The surface covered by the binder was made up of an exposed β-strand edge, a neighbouring patch of nonpolar side chains, and a loop leading into a helix. It belonged to the ATPase component of an ABC-type metal ion transport system from Chamaesiphon, and the sequence used may represent only one domain. All structures and outcomes described here were computed, not measured, and real binding may differ.

Target sequence: MPDLSLNESPIKVLTSIDINIPQQLHQEPVLAKLIGNYHLVVNFQAAILDRKATGGGWFNLNLEGHPQNIETALTYLQELGVEVFDRGSVPLVFANID

Starting minibinder, 83 residues: DIYLNKYEKEFKEGLQFVFTQVWAVSPEEKISIDFDKENEQVIIRSSLGRILRWNYRVKKEGGEIKLYVTSKDGSIIIITIDD

A model of the two together, with the target as the first chain:
Amino acid sequence: MPDLSLNESPIKVLTSIDINIPQQLHQEPVLAKLIGNYHLVVNFQAAILDRKATGGGWFNLNLEGHPQNIETALTYLQELGVEVFDRGSVPLVFANID
Amino acid sequence: DIYLNKYEKEFKEGLQFVFTQVWAVSPEEKISIDFDKENEQVIIRSSLGRILRWNYRVKKEGGEIKLYVTSKDGSIIIITIDD
């Protein structure tokens, strides 16, 4: 039986997102679960907390991984009640492309 | 720094939230925050024995007090409180 998964381009992407993690999730390591459960590299860029807000926090993140894993991870976040804004994806390219 | 002293509890709670999200590796890992005011650094400790030190500044900007916490790599945390 041929292994067709090896013939697919192993294209990873960098997807930039802004998310709001609400107060009820303050003690849940939401981003650690993205790394472990969805095989993503998560790069933290900034967090902004405003005490006047509903107690949530905004996080600026870059996710690196396969697009299917990123899509599934974003769905998981939305199901948890995390507000997600996808700022776009770019391919992660190899250094030497002939 | 009178604003850091006034709002220290709120700043610790906010930083604990952020580092729980970006640094904790499991649900049972506990994060604690202390301020080293002599060196103007935040000390982030985990129950797993890991420790980080990041620099901080506190600024009053109009009717708001902002805590800025930065890593050497350029990551930034901003916590804003109405004064």

The binder's fifth strand paired with the target's edge through backbone hydrogen bonds from binder residues 76, 78 and 80. Its first helix laid Phe17, Val18, Gln21 and Val22 across the patch around target Phe44, Leu49 and Phe59. Each mutant was made from, and compared with, the best design so far, called the incumbent. All replacements were in the binder.

## Mutant 1: positions 16 and 80

In comparison to the incumbent, the binder carrying Gln16Leu and Thr80Lys showed essentially no change in predicted affinity. Helix position 16 made no lasting contact with either side chain. Lys80 kept the backbone bonds to target Leu49 and Arg51 and leaned against target Asp50, but binder Glu64 also approached that like-charged residue, and binder Ile77 left target Ala47. Gains and costs may have cancelled, and the starting design remained the incumbent.

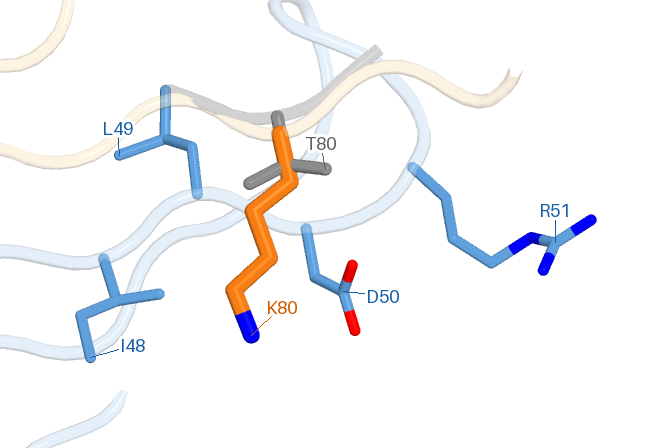
Thr80Lys beside target Ile48, Leu49, Asp50 and Arg51, with the old side chain in gray, the new in orange and target residues in blue. These views use one predicted model apiece and draw its polar contacts as dashes; only those that persist from model to model count as bonds in the text.

## Mutant 2: positions 76 and 77

With Ile76Tyr and Ile77Tyr, the binder was predicted to bind far more weakly than the incumbent. Ile76 had hydrogen-bonded through its backbone to target Gln45 and Ala47, while Ile77 rested on target Phe44 and Ala47. The mutant could not be placed reliably, so its contacts were unknown. Adjacent aromatic rings may have been too bulky for the strand pairing.

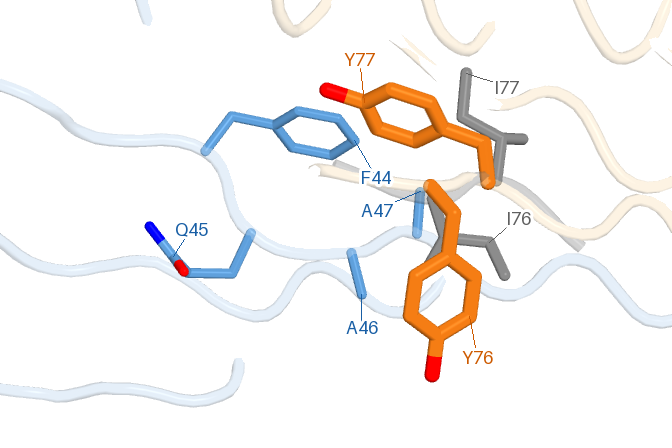
Ile76Tyr and Ile77Tyr laid onto the earlier design's pose, near target Phe44 to Ala47.

## Mutant 3: positions 10 and 17

The outcome of Glu10Tyr and Phe17Asn was a large loss of predicted binding. Phe17 had reached from the helix to target Ile21, His26, Leu49, Gly57 and Phe59, whereas the small, polar Asn17 only grazed His26. Tyr10 added a contact with target Arg51, which probably could not offset an emptied hydrophobic pocket.

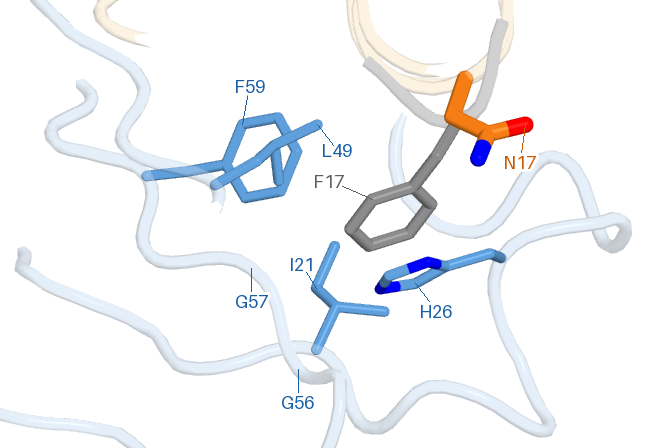
Phe17Asn among target Ile21, His26, Leu49 and Phe59.

## Mutant 4: positions 17 and 82

Introducing Phe17Met and Asp82Glu sharply decreased the modelled affinity. Met17 retained target His26, Leu49 and Phe59 but lost Ile21 and Gly57, suggesting that a flexible chain filled the pocket less well than a ring. Near the binder's C-terminus, Glu82 touched target Lys52 without forming the salt bridge that Asp82 had made. Either replacement could have contributed.

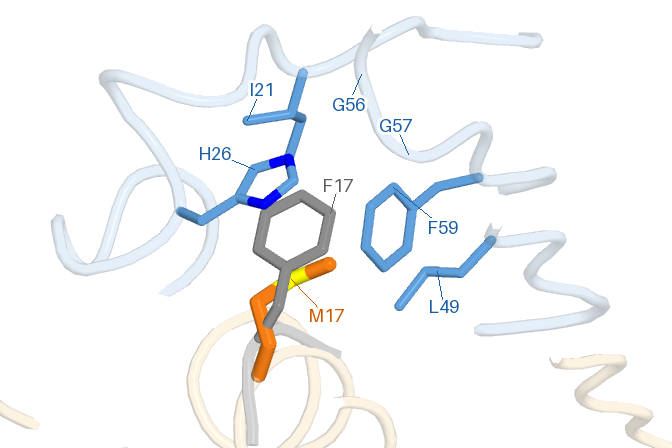
Phe17Met among target Ile21, His26, Leu49, Gly57 and Phe59.

## Mutant 5: positions 24 and 82

The binder with Ala24Gln and Asp82His underperformed the incumbent in the prediction. Gln24, in the loop after the helix, settled against target Ala32, which alanine had only brushed. His82, however, gave up the salt bridge to target Lys52, and binder Gln21 lost its hydrogen bond to the backbone of target Leu25. These polar losses may have outweighed the added contact.

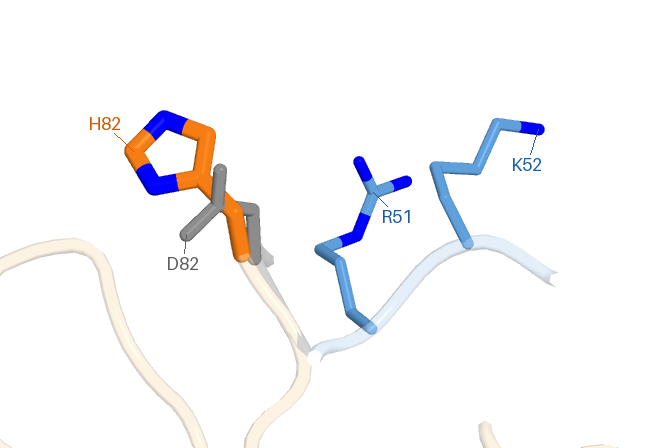
Asp82His near target Arg51 and Lys52.

## Mutant 6: positions 75 and 76

Relative to the incumbent, the binder carrying Ser75Trp and Ile76Thr showed a large drop in computed affinity. Ser75 had touched target Phe44 and hydrogen-bonded to its backbone, and Ile76 had lain against target Ala46. No trustworthy arrangement emerged for this complex. Tryptophan's bulk or threonine's polarity might have disturbed the start of the strand.

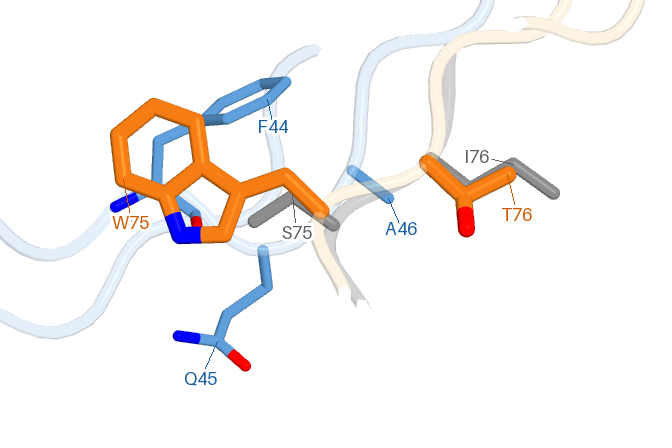
Ser75Trp and Ile76Thr laid onto the earlier design's pose, near target Phe44, Gln45 and Ala46.

## Mutant 7: positions 10 and 75

With Glu10Lys and Ser75Gly, the binder was expected to bind much more weakly. Gly75 merely skimmed target Phe44 and Gln45, and glycine's flexibility may have loosened the strand. Lys10 lost the faint contact that glutamate had made with target Arg51, a residue that a positive charge could repel. Binder Ile81 also parted from that arginine.

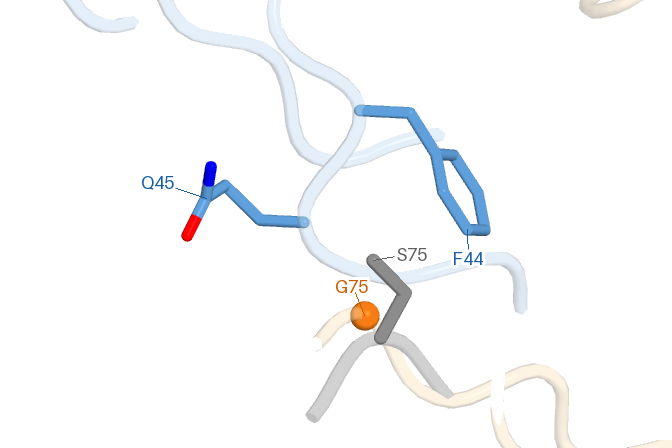
Ser75Gly beside target Phe44 and Gln45.

## Mutant 8: positions 22 and 24

The outcome of Val22Leu and Ala24Leu was a loss of predicted binding. Leu22 met target Phe44 and Phe59 as valine had, and Leu24 spread over target Leu31, Ala32 and Ile35. Meanwhile, binder Gln21 lost its bond to target Leu25, and binder Pro27 left target Pro29. The extra bulk may have displaced the binder from the target's loop.

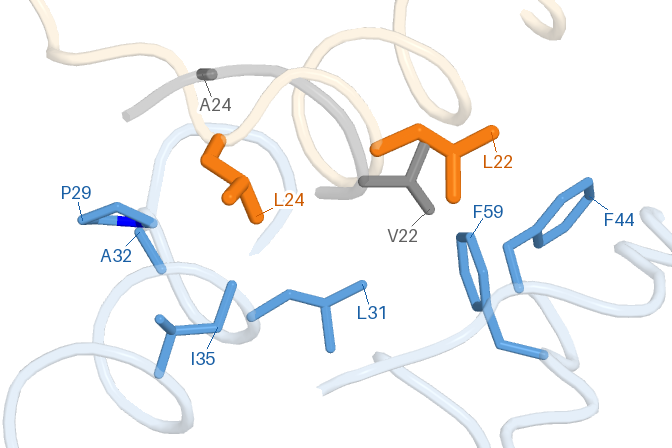
Val22Leu and Ala24Leu against target Pro29, Leu31, Ala32, Ile35, Phe44 and Phe59.

## Mutant 9: positions 54 and 78

Introducing Trp54Phe and Ile78Val decreased the predicted affinity. Trp54 had reached target Phe44 from the binder's third strand, but the smaller phenylalanine fell short. Val78 preserved the backbone bonds to target Ala47 and Leu49. The lost aromatic contact was thus the likelier cause, although neither replacement was tried alone.

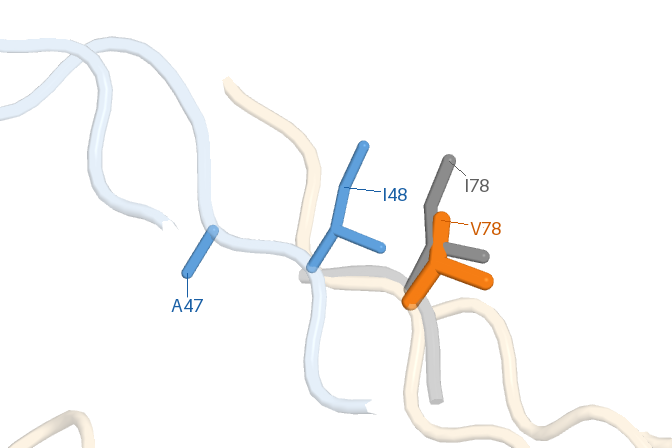
Ile78Val beside target Ala47 and Ile48.

## Mutant 10: positions 22 and 82

The binder with Val22Glu and Asp82Glu fell far behind the incumbent in modelled binding. Glu22 kept target Phe44 but lost Phe59, and brought a charge into a nonpolar patch where shedding its water would be costly. Glu82 again made no salt bridge with target Lys52, and binder Gln21 lost its bond to target Leu25.

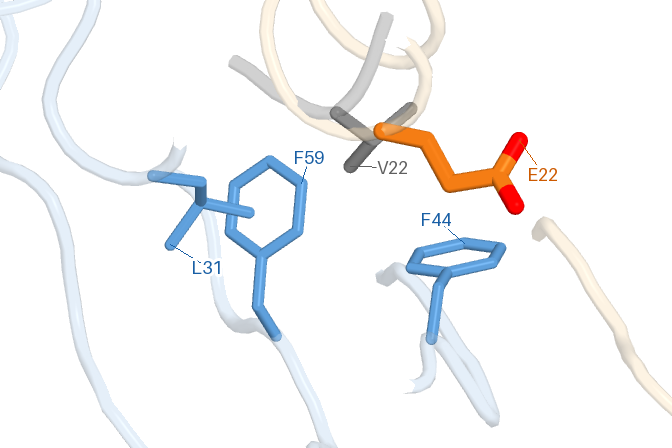
Val22Glu facing target Leu31, Phe44 and Phe59.

## Mutant 11: positions 76 and 82

Compared with the incumbent, the binder carrying Ile76Ala and Asp82Ile showed a large loss of predicted affinity. Ala76 maintained the backbone bonds but no longer touched target Ala46, and the uncharged Ile82 lay against target Lys52 without a salt bridge. Alanine also favors strands less than isoleucine does, which may have mattered here.

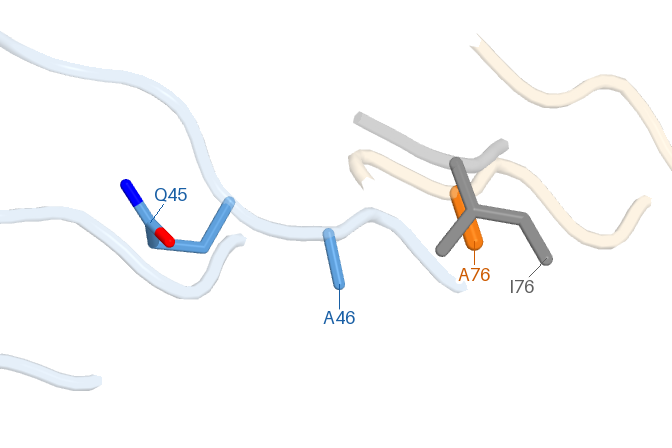
Ile76Ala beside target Gln45 and Ala46.

## Mutant 12: positions 75 and 76

With Ser75Glu and Ile76Leu, the binder was predicted to bind more strongly than the incumbent. Glu75 rested on target Phe44 without serine's hydrogen bond, and Leu76 kept the backbone pairing while losing target Ala46, so neither lost contact appeared indispensable. Binder Val22 newly reached target Leu31, perhaps reflecting a better-seated helix, but the local contacts did not explain the gain. Both replacements were carried forward in the new incumbent.

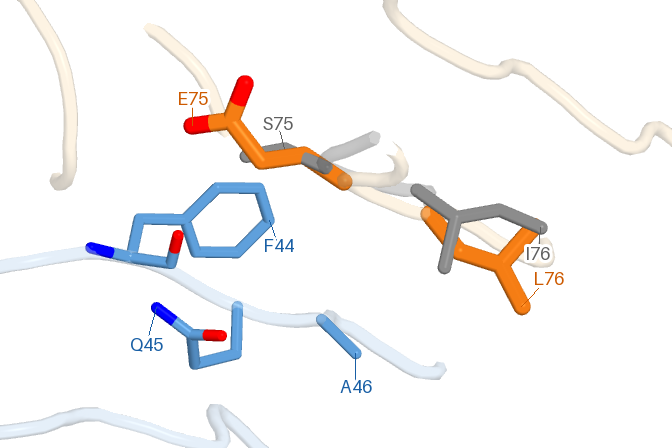
Ser75Glu and Ile76Leu beside target Phe44, Gln45 and Ala46.

## Mutant 13: positions 22 and 26

The outcome of Val22Ile and Ser26Asp was no real change in predicted binding. Ile22 covered target Leu31, Phe44 and Phe59 just as valine had. In the binder's loop, Asp26 lost serine's light touch on target Pro29, and Pro27 withdrew from it too. The similar, branched isoleucine seemed to be tolerated, but the incumbent was retained.

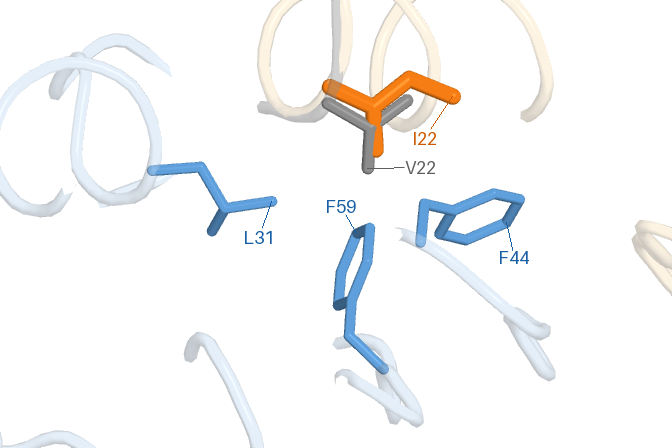
Val22Ile facing target Leu31, Phe44 and Phe59.

## Mutant 14: positions 22 and 76

Introducing Val22Phe and Leu76Thr greatly decreased the computed affinity. Phe22 kept valine's partners and extended to target Leu61, and Thr76 preserved the backbone bonds. Binder Gln21 gained a bond to the backbone of target His26, while binder Phe17 lost target Gly56. The ring may have shifted the helix, although threonine at 76 had also appeared in a failing mutant earlier.

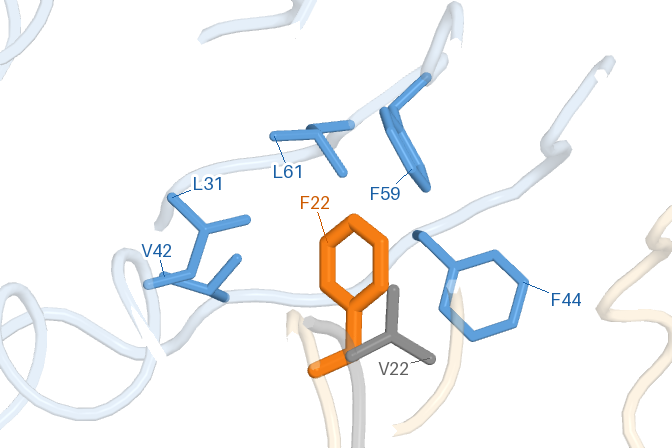
Val22Phe among target Leu31, Val42, Phe44, Phe59 and Leu61.

## Mutant 15: positions 77 and 78

The binder with Ile77Thr and Ile78Met was predicted to underperform the incumbent by a wide margin. Thr77 abandoned target Phe44 and Ala47 and only brushed Gln45 and Ala46. Met78 touched target Ile48, but its backbone bonds to Ala47 and Leu49 were gone. The middle of the strand pairing had apparently come apart.

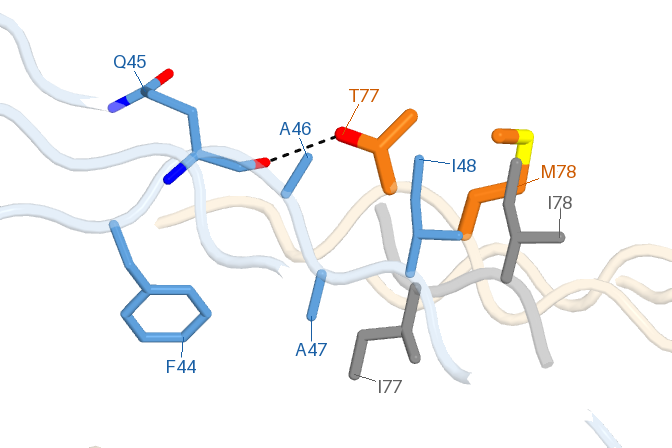
Ile77Thr and Ile78Met along target Phe44 to Ile48.

## Mutant 16: positions 17 and 80

In comparison to the incumbent, the binder carrying Phe17Asn and Thr80Tyr showed a loss of predicted affinity. Asn17 kept only target His26, and binder Val22 and Ile77 lost target Leu31 and Ala47, respectively. Tyr80 retained its backbone bonds and lay across target Ile48, Leu49 and Asp50. This may have softened the loss relative to mutant 3, although the two differed elsewhere too.

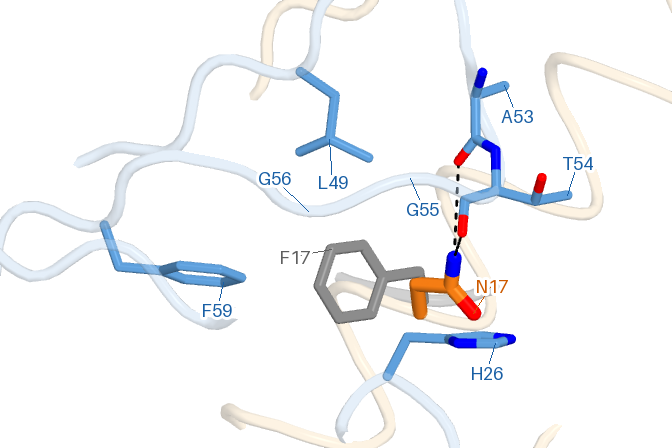
Phe17Asn near target His26, Leu49, Gly56 and Phe59.

## Mutant 17: positions 76 and 82

With Leu76Ser and Asp82Ile, the binder was expected to bind far more weakly. Ser76 kept the backbone bonds, and position 82 had no persistent contact before or after, since the incumbent already lacked the salt bridge. Binder Val22 lost target Leu31. These changes hardly accounted for so large a drop, and a small polar residue at 76 may have supported the strand poorly.

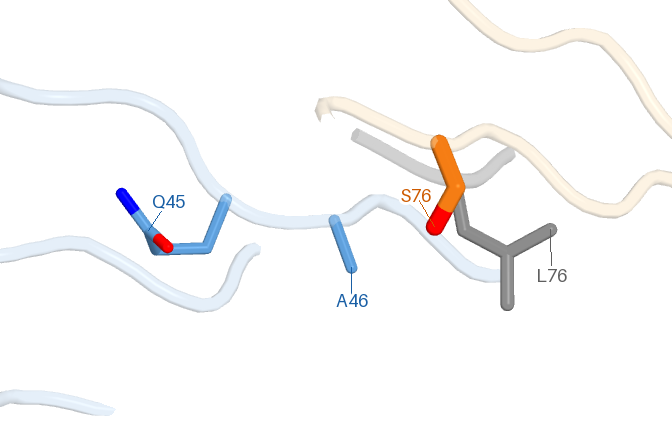
Leu76Ser beside target Gln45 and Ala46.

## Mutant 18: positions 22 and 73

The outcome of Val22Ile and Asp73Lys was a gain in predicted binding. Ile22 again met target Leu31, Phe44 and Phe59, loop position 73 made no lasting contact either way, and binder Ile77 lost target Ala47. The contacts offered no clear explanation. Since Val22Ile had brought no gain alongside Ser26Asp, the charge reversal may have helped, perhaps through long-range attraction to the net-negative target. This mutant became the incumbent, with both replacements kept.

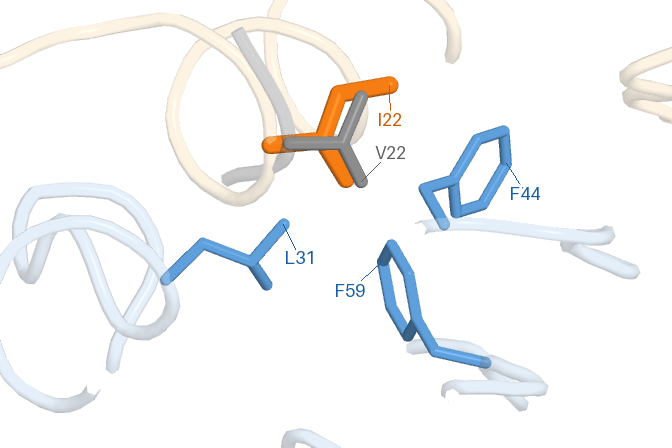
Val22Ile against target Leu31, Phe44 and Phe59.

## Mutant 19: positions 18 and 76

Introducing Val18Met and Leu76Met markedly decreased the modelled affinity. Met18 added target Ile48 to valine's partners Ala47, Leu49 and Phe59, and Met76 maintained the backbone bonds. Binder Ile78 also gained target Ile48, while binder Phe17 lost target Gly56. The longer chain at 18 may have crowded the helix, but its effect could not be separated from that of Met76.

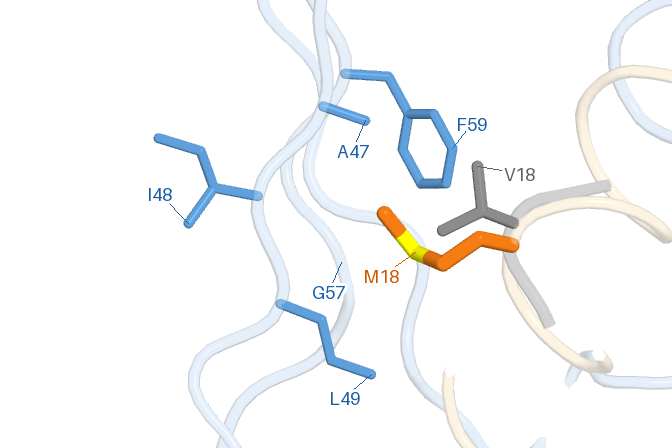
Val18Met among target Ala47, Ile48, Leu49 and Phe59.

## The final design and its target

The best design was mutant 18, which carried Val22Ile, Asp73Lys, Ser75Glu and Ile76Leu. It was predicted to bind far better than the starting design, with a confidently modelled interface.

Final sequence: DIYLNKYEKEFKEGLQFVFTQIWAVSPEEKISIDFDKENEQVIIRSSLGRILRWNYRVKKEGGEIKLYVTSKKGELIIITIDD

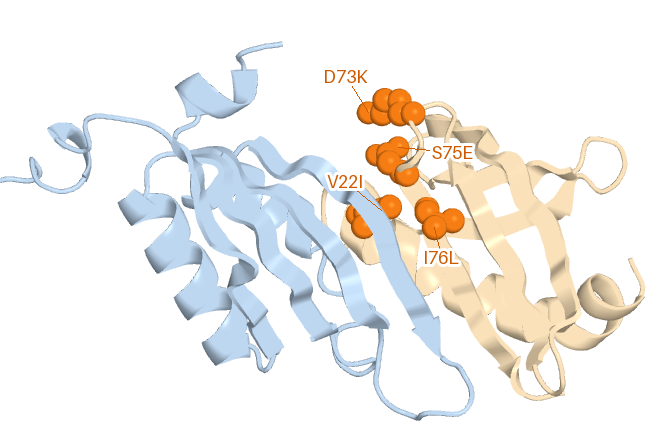
The final complex, with the target in pale blue, the binder in pale orange and the side chains that differ from the start as orange spheres.

The predictions favored an unbroken strand pairing, with binder residues 76, 78 and 80 bonded to the backbone of target Gln45, Ala47, Leu49 and Arg51. Leucine or isoleucine suited position 76, whereas every mutant with a small, polar, aromatic or methionine residue there fared much worse. Isoleucine remained preferred at 77 and 78, and position 80 accepted lysine as well as threonine. Target Phe44 was best covered by binder Trp54, Glu75 and Ile77.

On the helix, the predictions favored an aromatic Phe17 in the pocket lined by target Ile21, His26, Leu49 and Phe59, a compact Val18, and valine or isoleucine at 22. Binder Gln21 supplied hydrogen bonds to the backbone of the target's loop. Away from the steady contacts, lysine at 73 accompanied a gain, and no mutant that replaced Asp82 did well, although its salt bridge was absent from the final design.

Because the replacements came in pairs, these preferences remained inferences. The predictions argued against polar or charged residues in the nonpolar patch, glycine or tryptophan at 75, and added bulk at 18, 22 or 24, where extra contacts repeatedly came with weaker computed binding.